# Tuning a nanobody against FliS

The target is the flagellar protein FliS from a Syntrophomonadaceae bacterium: MSSQVTNCYRAILAQVNHLDSIYQPKSHLKELYIDLTELAYCLLEQNEEHAYLGIEQMYKSLEEVGKQVSLNRARQKEIDYILGEIKTHLEFLAMQLHTHPFSTRSTAFHVTSRNISGL

The starting nanobody, numbered sequentially along its chain: QVQLVESGGGLVQAGGSLRLSCAASGITLSGRIRGWYRQAPGKERELVAGISSDGDRTYYADSVKGRFTISRDNAKNTVYLQMNSLKPEDTAVYYCAALRIGSRLDLYWGQGTQVTVSS

Predicted complex (target, then binder):
Amino acid sequence: MSSQVTNCYRAILAQVNHLDSIYQPKSHLKELYIDLTELAYCLLEQNEEHAYLGIEQMYKSLEEVGKQVSLNRARQKEIDYILGEIKTHLEFLAMQLHTHPFSTRSTAFHVTSRNISGL
Amino acid sequence: QVQLVESGGGLVQAGGSLRLSCAASGITLSGRIRGWYRQAPGKERELVAGISSDGDRTYYADSVKGRFTISRDNAKNTVYLQMNSLKPEDTAVYYCAALRIGSRLDLYWGQGTQVTVSS
């Protein structure tokens, strides 16, 4: 696993921990921690398809955390900033995984994009 | 129908500057992660610089920090790479790419532009 990928993951972990220190209720962050753990396993496995699916899952979980009725109104701007930082690091991690246009990761994305267009 | 077209490459002496452009047609770059990659002879393609999907955050590889600047012009559907203080090690084919994270594949590549830095 490259140092750039490792550093990106560590930045994500640090920001999730920061979010956890201020976000309430903490139970709303449970899925995010599961996703973070799964992403770590995928990155250690060095399977780019699985790592991208892990990124995609965590990206969805971040959107759900952002949509929650705010029990955190007093700290909403700070929370929104942290969510944006996590999202950005996930995006750049995804970019790190797509270093070769001919890799099998594009095949996996292509399979999921073959949803029916004929309504 | 989707096209990403790089331009601005060429031959330059060490210490010189170049500005690369990537113009998109058939897709809108705003809302997508935008990046510049490079591939030198005998090396793997690497992510050089990126702009987050909201356009507000940037990433740089350590080897180019302080010398390269990624920027965008959403009205022109274009992303740029300003390359200053060029070194022979920067010699590569440079590619732009656009990615949207989601359940459907949404990854596009340009065909590349050659940058050659003579010592």
């Amino acid at each position: 696993m490259s140092s750039q990928v490792t550093n990106c993951y560590r930045a994500i972990l640090a920001q999730v921990n920061h979010l956890d220190s201020i976000y309430q209720p903490k139970s709303h962050l449970k899925e995010l921690y599961i996703d973070l753990t799964e992403l770590a396993y995928c990155l250690l496995e060095q399977n780019e398809e699985h790592a991208y699916l892990g990124i995609e899952q965590m990206y969805k979980s971040l959107e759900e955390v952002g949509k929650q009725v705010s029990l955190n109104r007093a700290r909403q701007k700070e929370i929104d900033y942290i969510l944006g930082e996590i999202k950005t690091h996930l995006e750049f991690l995804a970019m790190q995984l797509h270093t070769h246009p001919f890799s099998t990761r594009s095949t996996a994305f292509h399979v999921t994009s073959r949803n029916i267009s004929g309504l | 129908q989707v096209q990403l077209v790089e331009s601005g490459g060429g031959l330059v002496q060490a210490g010189g500057s170049l500005r690369l452009s990537c113009a998109a047609s058939g897709i809108t770059l705003s809302g997508r992660i935008r990046g510049w990659y490079r591939q030198a002879p005998g090396k793997e393609r690497e992510l050089v610089a990126g702009i987050s999907s909201d356009g507000d955050r940037t990433y740089y590889a350590d080897s180019v920090k302080g010398r390269f600047t990624i920027s965008r012009d959403n009205a022109k559907n274009t992303v740029y790479l300003q390359m200053n203080s060029l070194k022979p090690e920067d010699t590569a084919v440079y590619y732009c790419a656009a990615l949207r994270i989601g359940s459907r594949l949404d990854l596009y590549w340009g065909q590349g532009t050659q940058v050659t830095v003579s010592s």

All structures and binding outcomes here are computed predictions, with no affinity measurements behind them.

## Round 1

What happens when the starting nanobody takes glycine 50 to valine, isoleucine 101 to asparagine, glycine 102 to asparagine and leucine 105 to serine? In CDR3, Ile101 rests against FliS Tyr59, Glu91 and Ala94; the others make little contact.

The predicted loss is large, and the starting design remains the template. No reliable pose emerges, though exchanging hydrophobic Ile101 for a polar residue is a plausible cause.

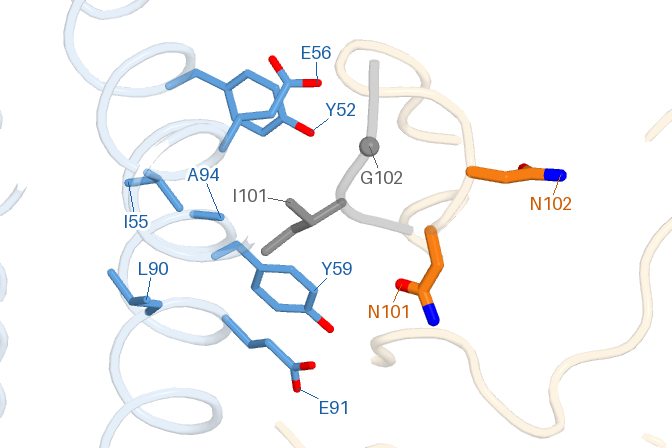
Isoleucine 101 and glycine 102 to asparagine, overlaid on the earlier pose near FliS Tyr59 and Glu91, with old side chains gray, new ones orange and target residues blue. These views use one predicted model apiece and draw its polar contacts as dashes; the discussion ignores those that don't recur across predictions.

## Round 2

How do arginine 34 to isoleucine and arginine 57 to lysine fare? Arg34 in CDR1 grazes FliS Met95, while Arg57 in CDR2 meets FliS Gly84 and Thr88 and salt-bridges to Glu85.

The variant ranks lower and is dropped. The pose moves, but Lys57 keeps the salt bridge and Ile34 stays marginal, so the contacts offer no clear explanation.

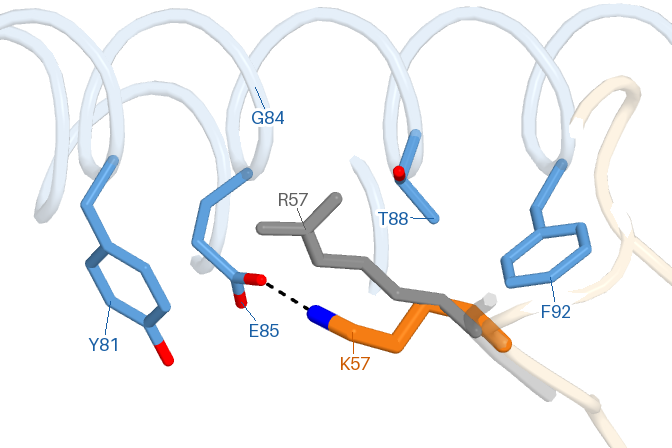
Arginine 57 to lysine near FliS Glu85, Thr88 and Phe92.

## Round 3

What about isoleucine 33 to valine, arginine 57 to serine, leucine 105 to isoleucine and leucine 107 to threonine? Ile33 contacts FliS Glu91, Phe92 and Met95, and Leu107 contacts FliS His98. Arg57 holds its salt bridge; Leu105 lacks a steady partner.

The predicted effect is positive, making this the template. Ile105 now nestles against FliS Tyr52, Ile55 and Glu56, with a backbone hydrogen bond to Glu56. Thr107 hydrogen-bonds to FliS His98, Val33 retains its predecessor's partners, and Ser57 touches FliS Phe92. Together, these apparently outweigh the lost salt bridge.

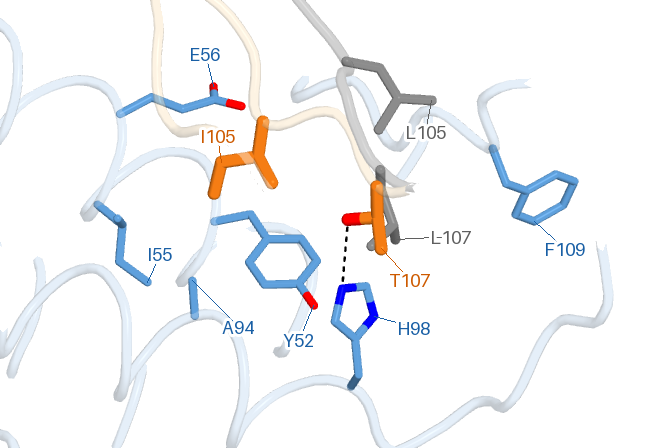
Leucine 105 to isoleucine and leucine 107 to threonine, overlaid on the new pose near FliS Tyr52, Glu56 and His98.

## Round 4

What follows from arginine 34 to tyrosine, glycine 102 to phenylalanine, serine 103 to histidine and isoleucine 105 to arginine? Only Ile105, against FliS Tyr52, Ile55 and Glu56, makes substantial contact.

These mutations are predicted to diminish binding and are discarded. Phe102 reaches FliS Tyr59, while Arg105 salt-bridges to FliS Glu49 but leaves Ile55 and Glu56. The reshaped loop may fit less well despite its new contacts.

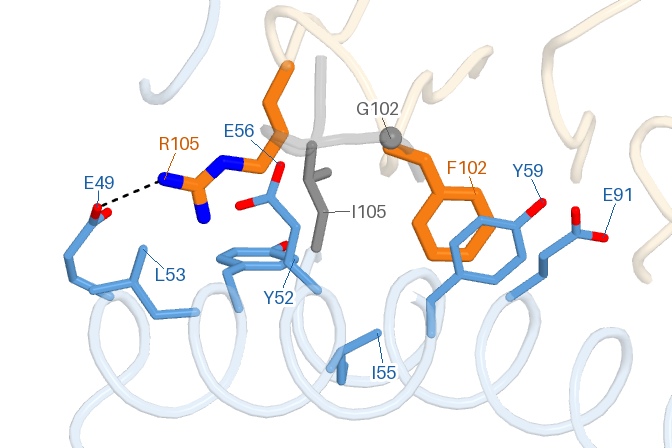
Isoleucine 105 to arginine and glycine 102 to phenylalanine near FliS Glu49, Tyr52 and Tyr59.

## Round 5

Where do isoleucine 105 to tyrosine and tyrosine 108 to aspartate lead? Ile105 holds the same patch, and Tyr108 touches FliS Thr107.

Predicted binding is essentially unchanged, and the template stays. Neither replacement finds a steady partner. New contacts from Ile101 to FliS Glu56 and Trp109 to FliS Thr99 may compensate.

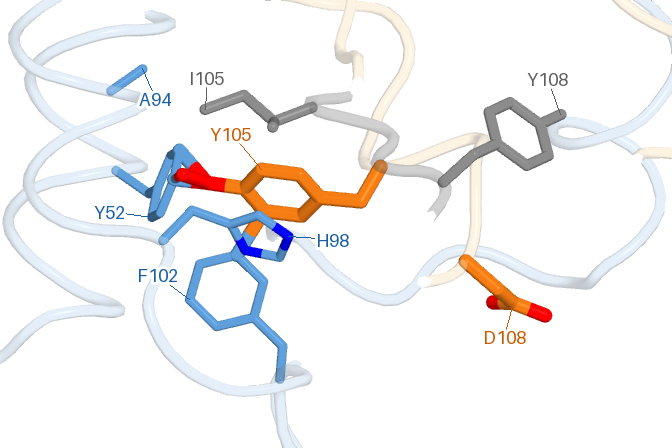
Isoleucine 105 to tyrosine and tyrosine 108 to aspartate, overlaid on the new pose near FliS Tyr52 and His98.

## Round 6

What comes of glycine 50 to asparagine, serine 52 to arginine, threonine 58 to glutamate and serine 103 to glutamate? The first three skim FliS Phe92 or its neighbors; Ser103 skims FliS Glu56.

The variant ranks far lower and is rejected. It has no dependable pose, perhaps because larger polar groups crowd CDR2.

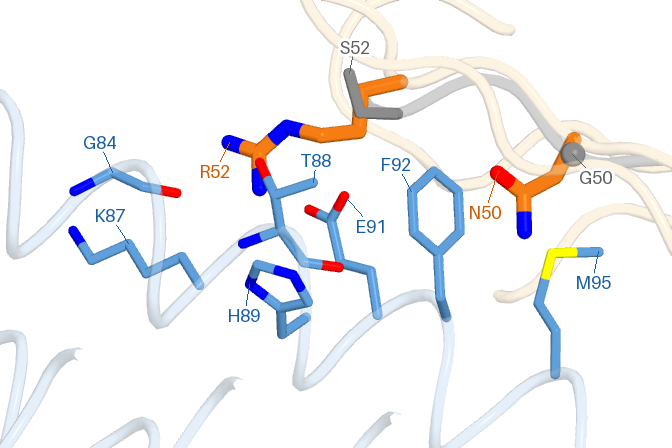
Serine 52 to arginine and glycine 50 to asparagine, overlaid on the earlier pose near FliS Thr88 and Phe92.

## Round 7

How do serine 53 to proline and isoleucine 105 to leucine compare? Ser53 hydrogen-bonds to FliS Glu91 through backbone and side chain, while Ile105 meets FliS Tyr52, Ile55 and Glu56.

A large predicted loss leaves the template in place. Leu105 keeps FliS Tyr52 and the backbone bond, but Pro53 disengages. Proline has neither a hydroxyl nor a backbone NH, making it the likelier cause.

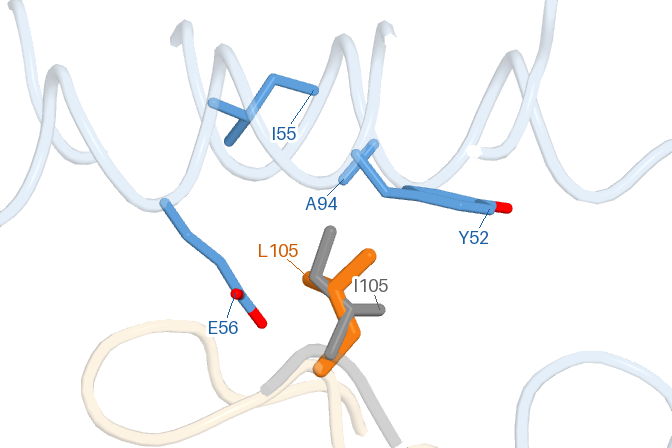
Isoleucine 105 to leucine near FliS Tyr52, Ile55 and Glu56.

## Round 8

What do glycine 35 to leucine and aspartate 106 to tyrosine do? Gly35 brushes FliS Met95; Asp106 has no regular partner.

The predicted effect is strongly negative, and neither is kept. No trustworthy pose results; leucine may crowd the space beside FliS Met95.

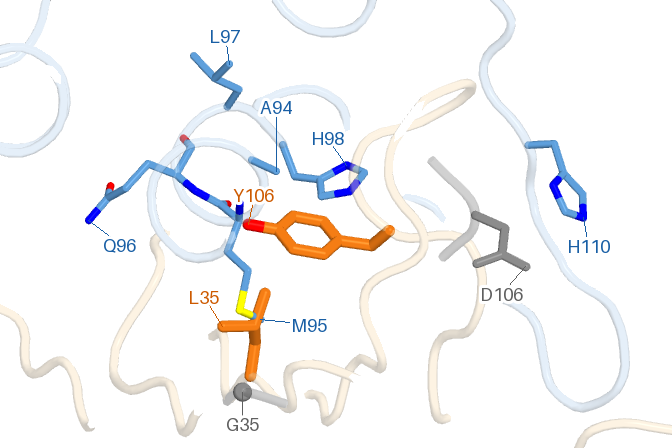
Aspartate 106 to tyrosine and glycine 35 to leucine, overlaid on the earlier pose near FliS Met95 and His98.

## Round 9

What about isoleucine 51 to phenylalanine, isoleucine 101 to tryptophan, isoleucine 105 to serine and tyrosine 108 to leucine? Ile51 grazes FliS Phe92, and Ile101 contacts FliS Ile55, Tyr59, Leu90 and Glu91. Ile105 and Tyr108 sit as before.

This set ranks much lower and is abandoned. Trp101 loses FliS Leu90, positions 105 and 108 disengage, and Val33 leaves FliS Phe92. The bulky indole may unseat the interface.

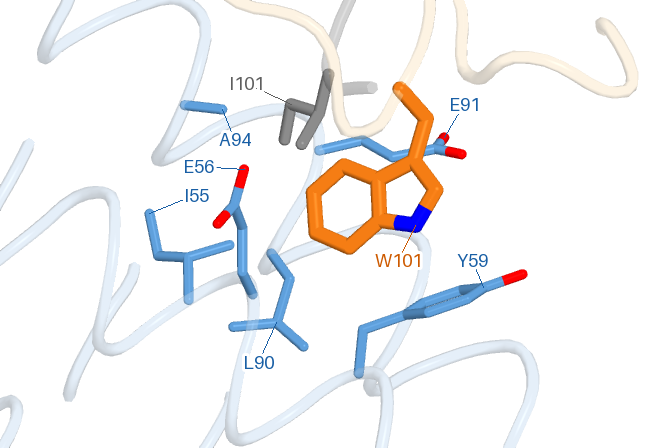
Isoleucine 101 to tryptophan near FliS Ile55, Tyr59 and Leu90.

## Round 10

How do serine 57 to lysine, leucine 99 to asparagine, threonine 107 to glycine and tyrosine 108 to aspartate fare? The existing residues touch FliS Phe92, Ala94, His98 and Thr107, respectively.

They are predicted to diminish binding sharply, so the template stands. No convincing pose forms, possibly because Leu99's packing and Thr107's hydrogen bond disappear together.

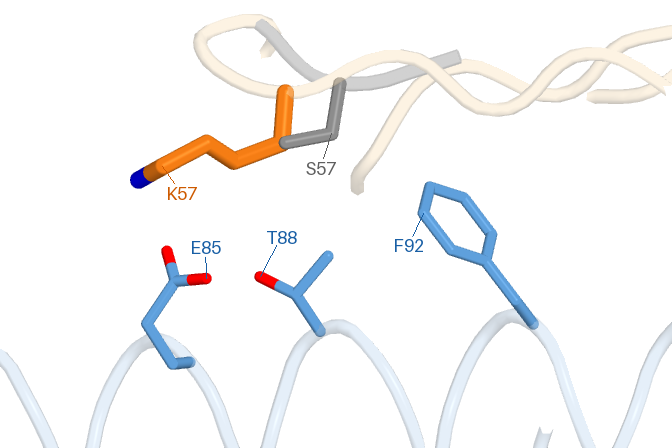
Serine 57 to lysine near FliS Glu85, Thr88 and Phe92.

## Round 11

What results from glycine 35 to isoleucine and serine 103 to glycine? The current residues lightly touch FliS Met95 and Glu56, respectively.

The predicted loss is large, and both are dropped. Ile35 presses against FliS Met95, while framework Tyr37 loses its packing and hydrogen bond to that methionine. The added side chain seems to displace a better partner.

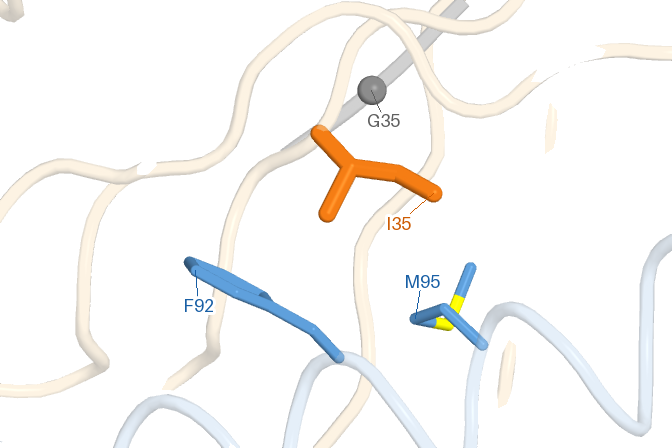
Glycine 35 to isoleucine near FliS Phe92 and Met95.

## Round 12

What happens with isoleucine 101 to leucine and serine 103 to proline? Ile101 contacts FliS Ile55, Tyr59, Leu90 and Glu91; Ser103 is peripheral.

The variant ranks about level, so the template remains. Leu101 retains all those partners except Ile55, and Pro103 only skims the surface. A similarly sized aliphatic residue appears acceptable at 101.

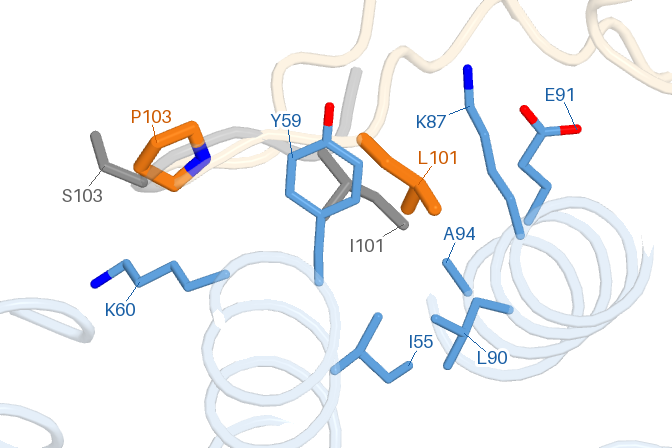
Isoleucine 101 to leucine and serine 103 to proline near FliS Tyr59, Lys60 and Leu90.

## Round 13

Where do arginine 34 to phenylalanine and aspartate 106 to tyrosine lead? Arg34 grazes FliS Met95, and Asp106 has no steady contact.

The pair is predicted to boost binding and becomes the template. Phe34 remains marginal, but Tyr106 hydrogen-bonds to FliS Arg114. In the shifted pose, Glu44 reaches FliS His100 and Ile101 trades FliS Ile55 for Lys87. Either mutation could contribute, and the result points toward Leu35 as round 8's problem.

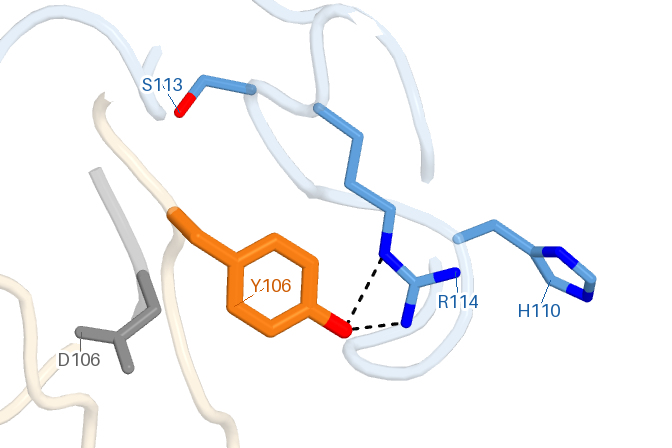
Aspartate 106 to tyrosine near FliS His110 and Arg114.

## Round 14

What about valine 33 to tyrosine and serine 53 to asparagine? Val33 lies against FliS Glu91, Phe92 and Met95, while Ser53 hydrogen-bonds to that glutamate.

The variant ranks far lower and is discarded. No reliable pose appears, suggesting little room for larger residues here.

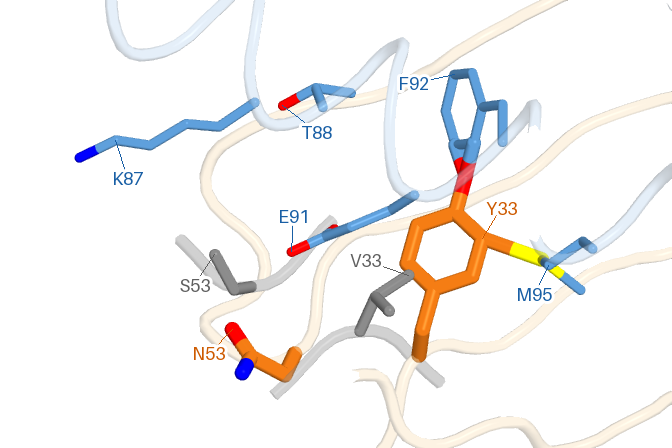
Valine 33 to tyrosine and serine 53 to asparagine near FliS Glu91, Phe92 and Met95.

## Round 15

What follows from isoleucine 101 to aspartate, glycine 102 to asparagine, arginine 104 to lysine and tyrosine 106 to tryptophan? Ile101 contacts FliS Tyr59, Lys87, Leu90 and Glu91, and Tyr106 bonds to FliS Arg114. The others brush FliS Glu56.

The predicted effect is strongly negative, so the template stays. Asp101 disengages and Trp106 loses the hydrogen bond. A carboxylate probably suits neither the hydrophobic patch nor nearby FliS Glu91.

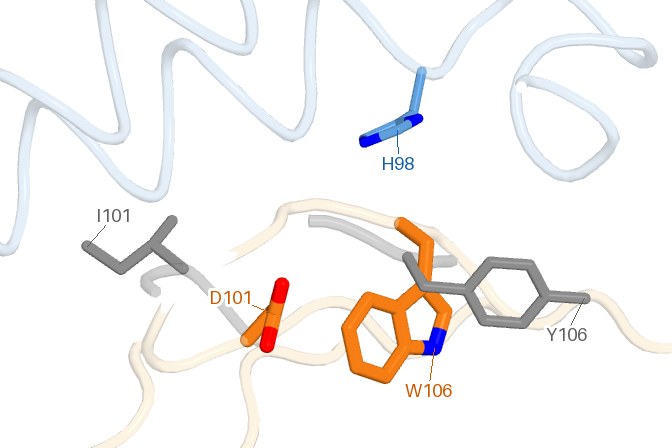
Isoleucine 101 to aspartate and tyrosine 106 to tryptophan, overlaid on the new pose near FliS His98.

## Round 16

How do arginine 100 to lysine and serine 103 to glycine fare? Arg100 has no steady partner, and Ser103 grazes FliS Glu56.

A predicted gain makes this the template. Contacts barely change and do not explain it, though glycine may ease the loop's turn. The result also implicates Ile35 in round 11.

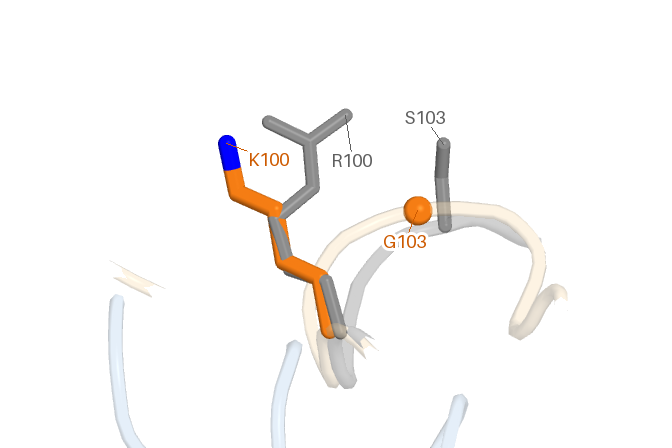
Serine 103 to glycine and arginine 100 to lysine, with no target residue close enough to draw.

## Round 17

What comes of serine 52 to lysine and tyrosine 59 to phenylalanine? Ser52 skims FliS Thr88, Glu91 and Phe92. The nanobody's Tyr59 touches FliS Gln4 and Phe92 and hydrogen-bonds to Gln96.

The predicted loss is large, and neither is kept. Lys52 bonds to FliS Thr88 and Glu91, but Phe59 cannot hydrogen-bond to FliS Gln96, and several framework contacts vanish. The missing hydroxyl or the shifted pose may outweigh the new salt bridge.

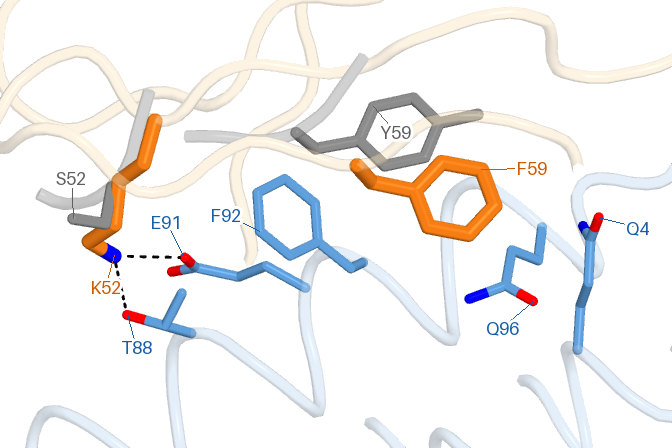
Tyrosine 59 to phenylalanine and serine 52 to lysine near FliS Thr88, Glu91 and Gln96.

## What the predictions favor

The best design carries the mutations from rounds 3, 13 and 16. It ranks far higher than the start, with a confidently modelled interface: QVQLVESGGGLVQAGGSLRLSCAASGITLSGRVFGWYRQAPGKERELVAGISSDGDSTYYADSVKGRFTISRDNAKNTVYLQMNSLKPEDTAVYYCAALKIGGRIYTYWGQGTQVTVSS

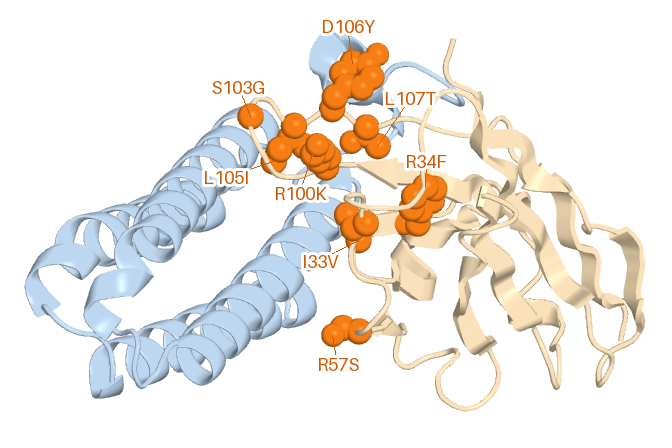
The final complex, with FliS pale blue, the nanobody pale orange and side chains that differ from the start as orange spheres.

The interface centers on the FliS helix running through Glu91, Phe92, Met95 and His98. The predictions favor meeting it with hydrophobic Val33, Leu47 and Leu99, and with hydroxyl-bearing residues: Ser53 for FliS Glu91, Tyr37 for the Met95 backbone, Tyr59 for Gln96 and Thr107 for His98. Framework Arg45 and Trp109 also engage FliS His98.

In CDR3, position 101 favors isoleucine or leucine against FliS Tyr59 and Leu90. Ile105 usefully reaches FliS Tyr52, Ile55 and Glu56, but appears less essential.

Although most mutations were tested in groups, the predictions argue against bulk at 33, 35, 50 and 52, replacing Ser53, and polar or oversized residues at 101. A new salt bridge is no guarantee of a predicted gain.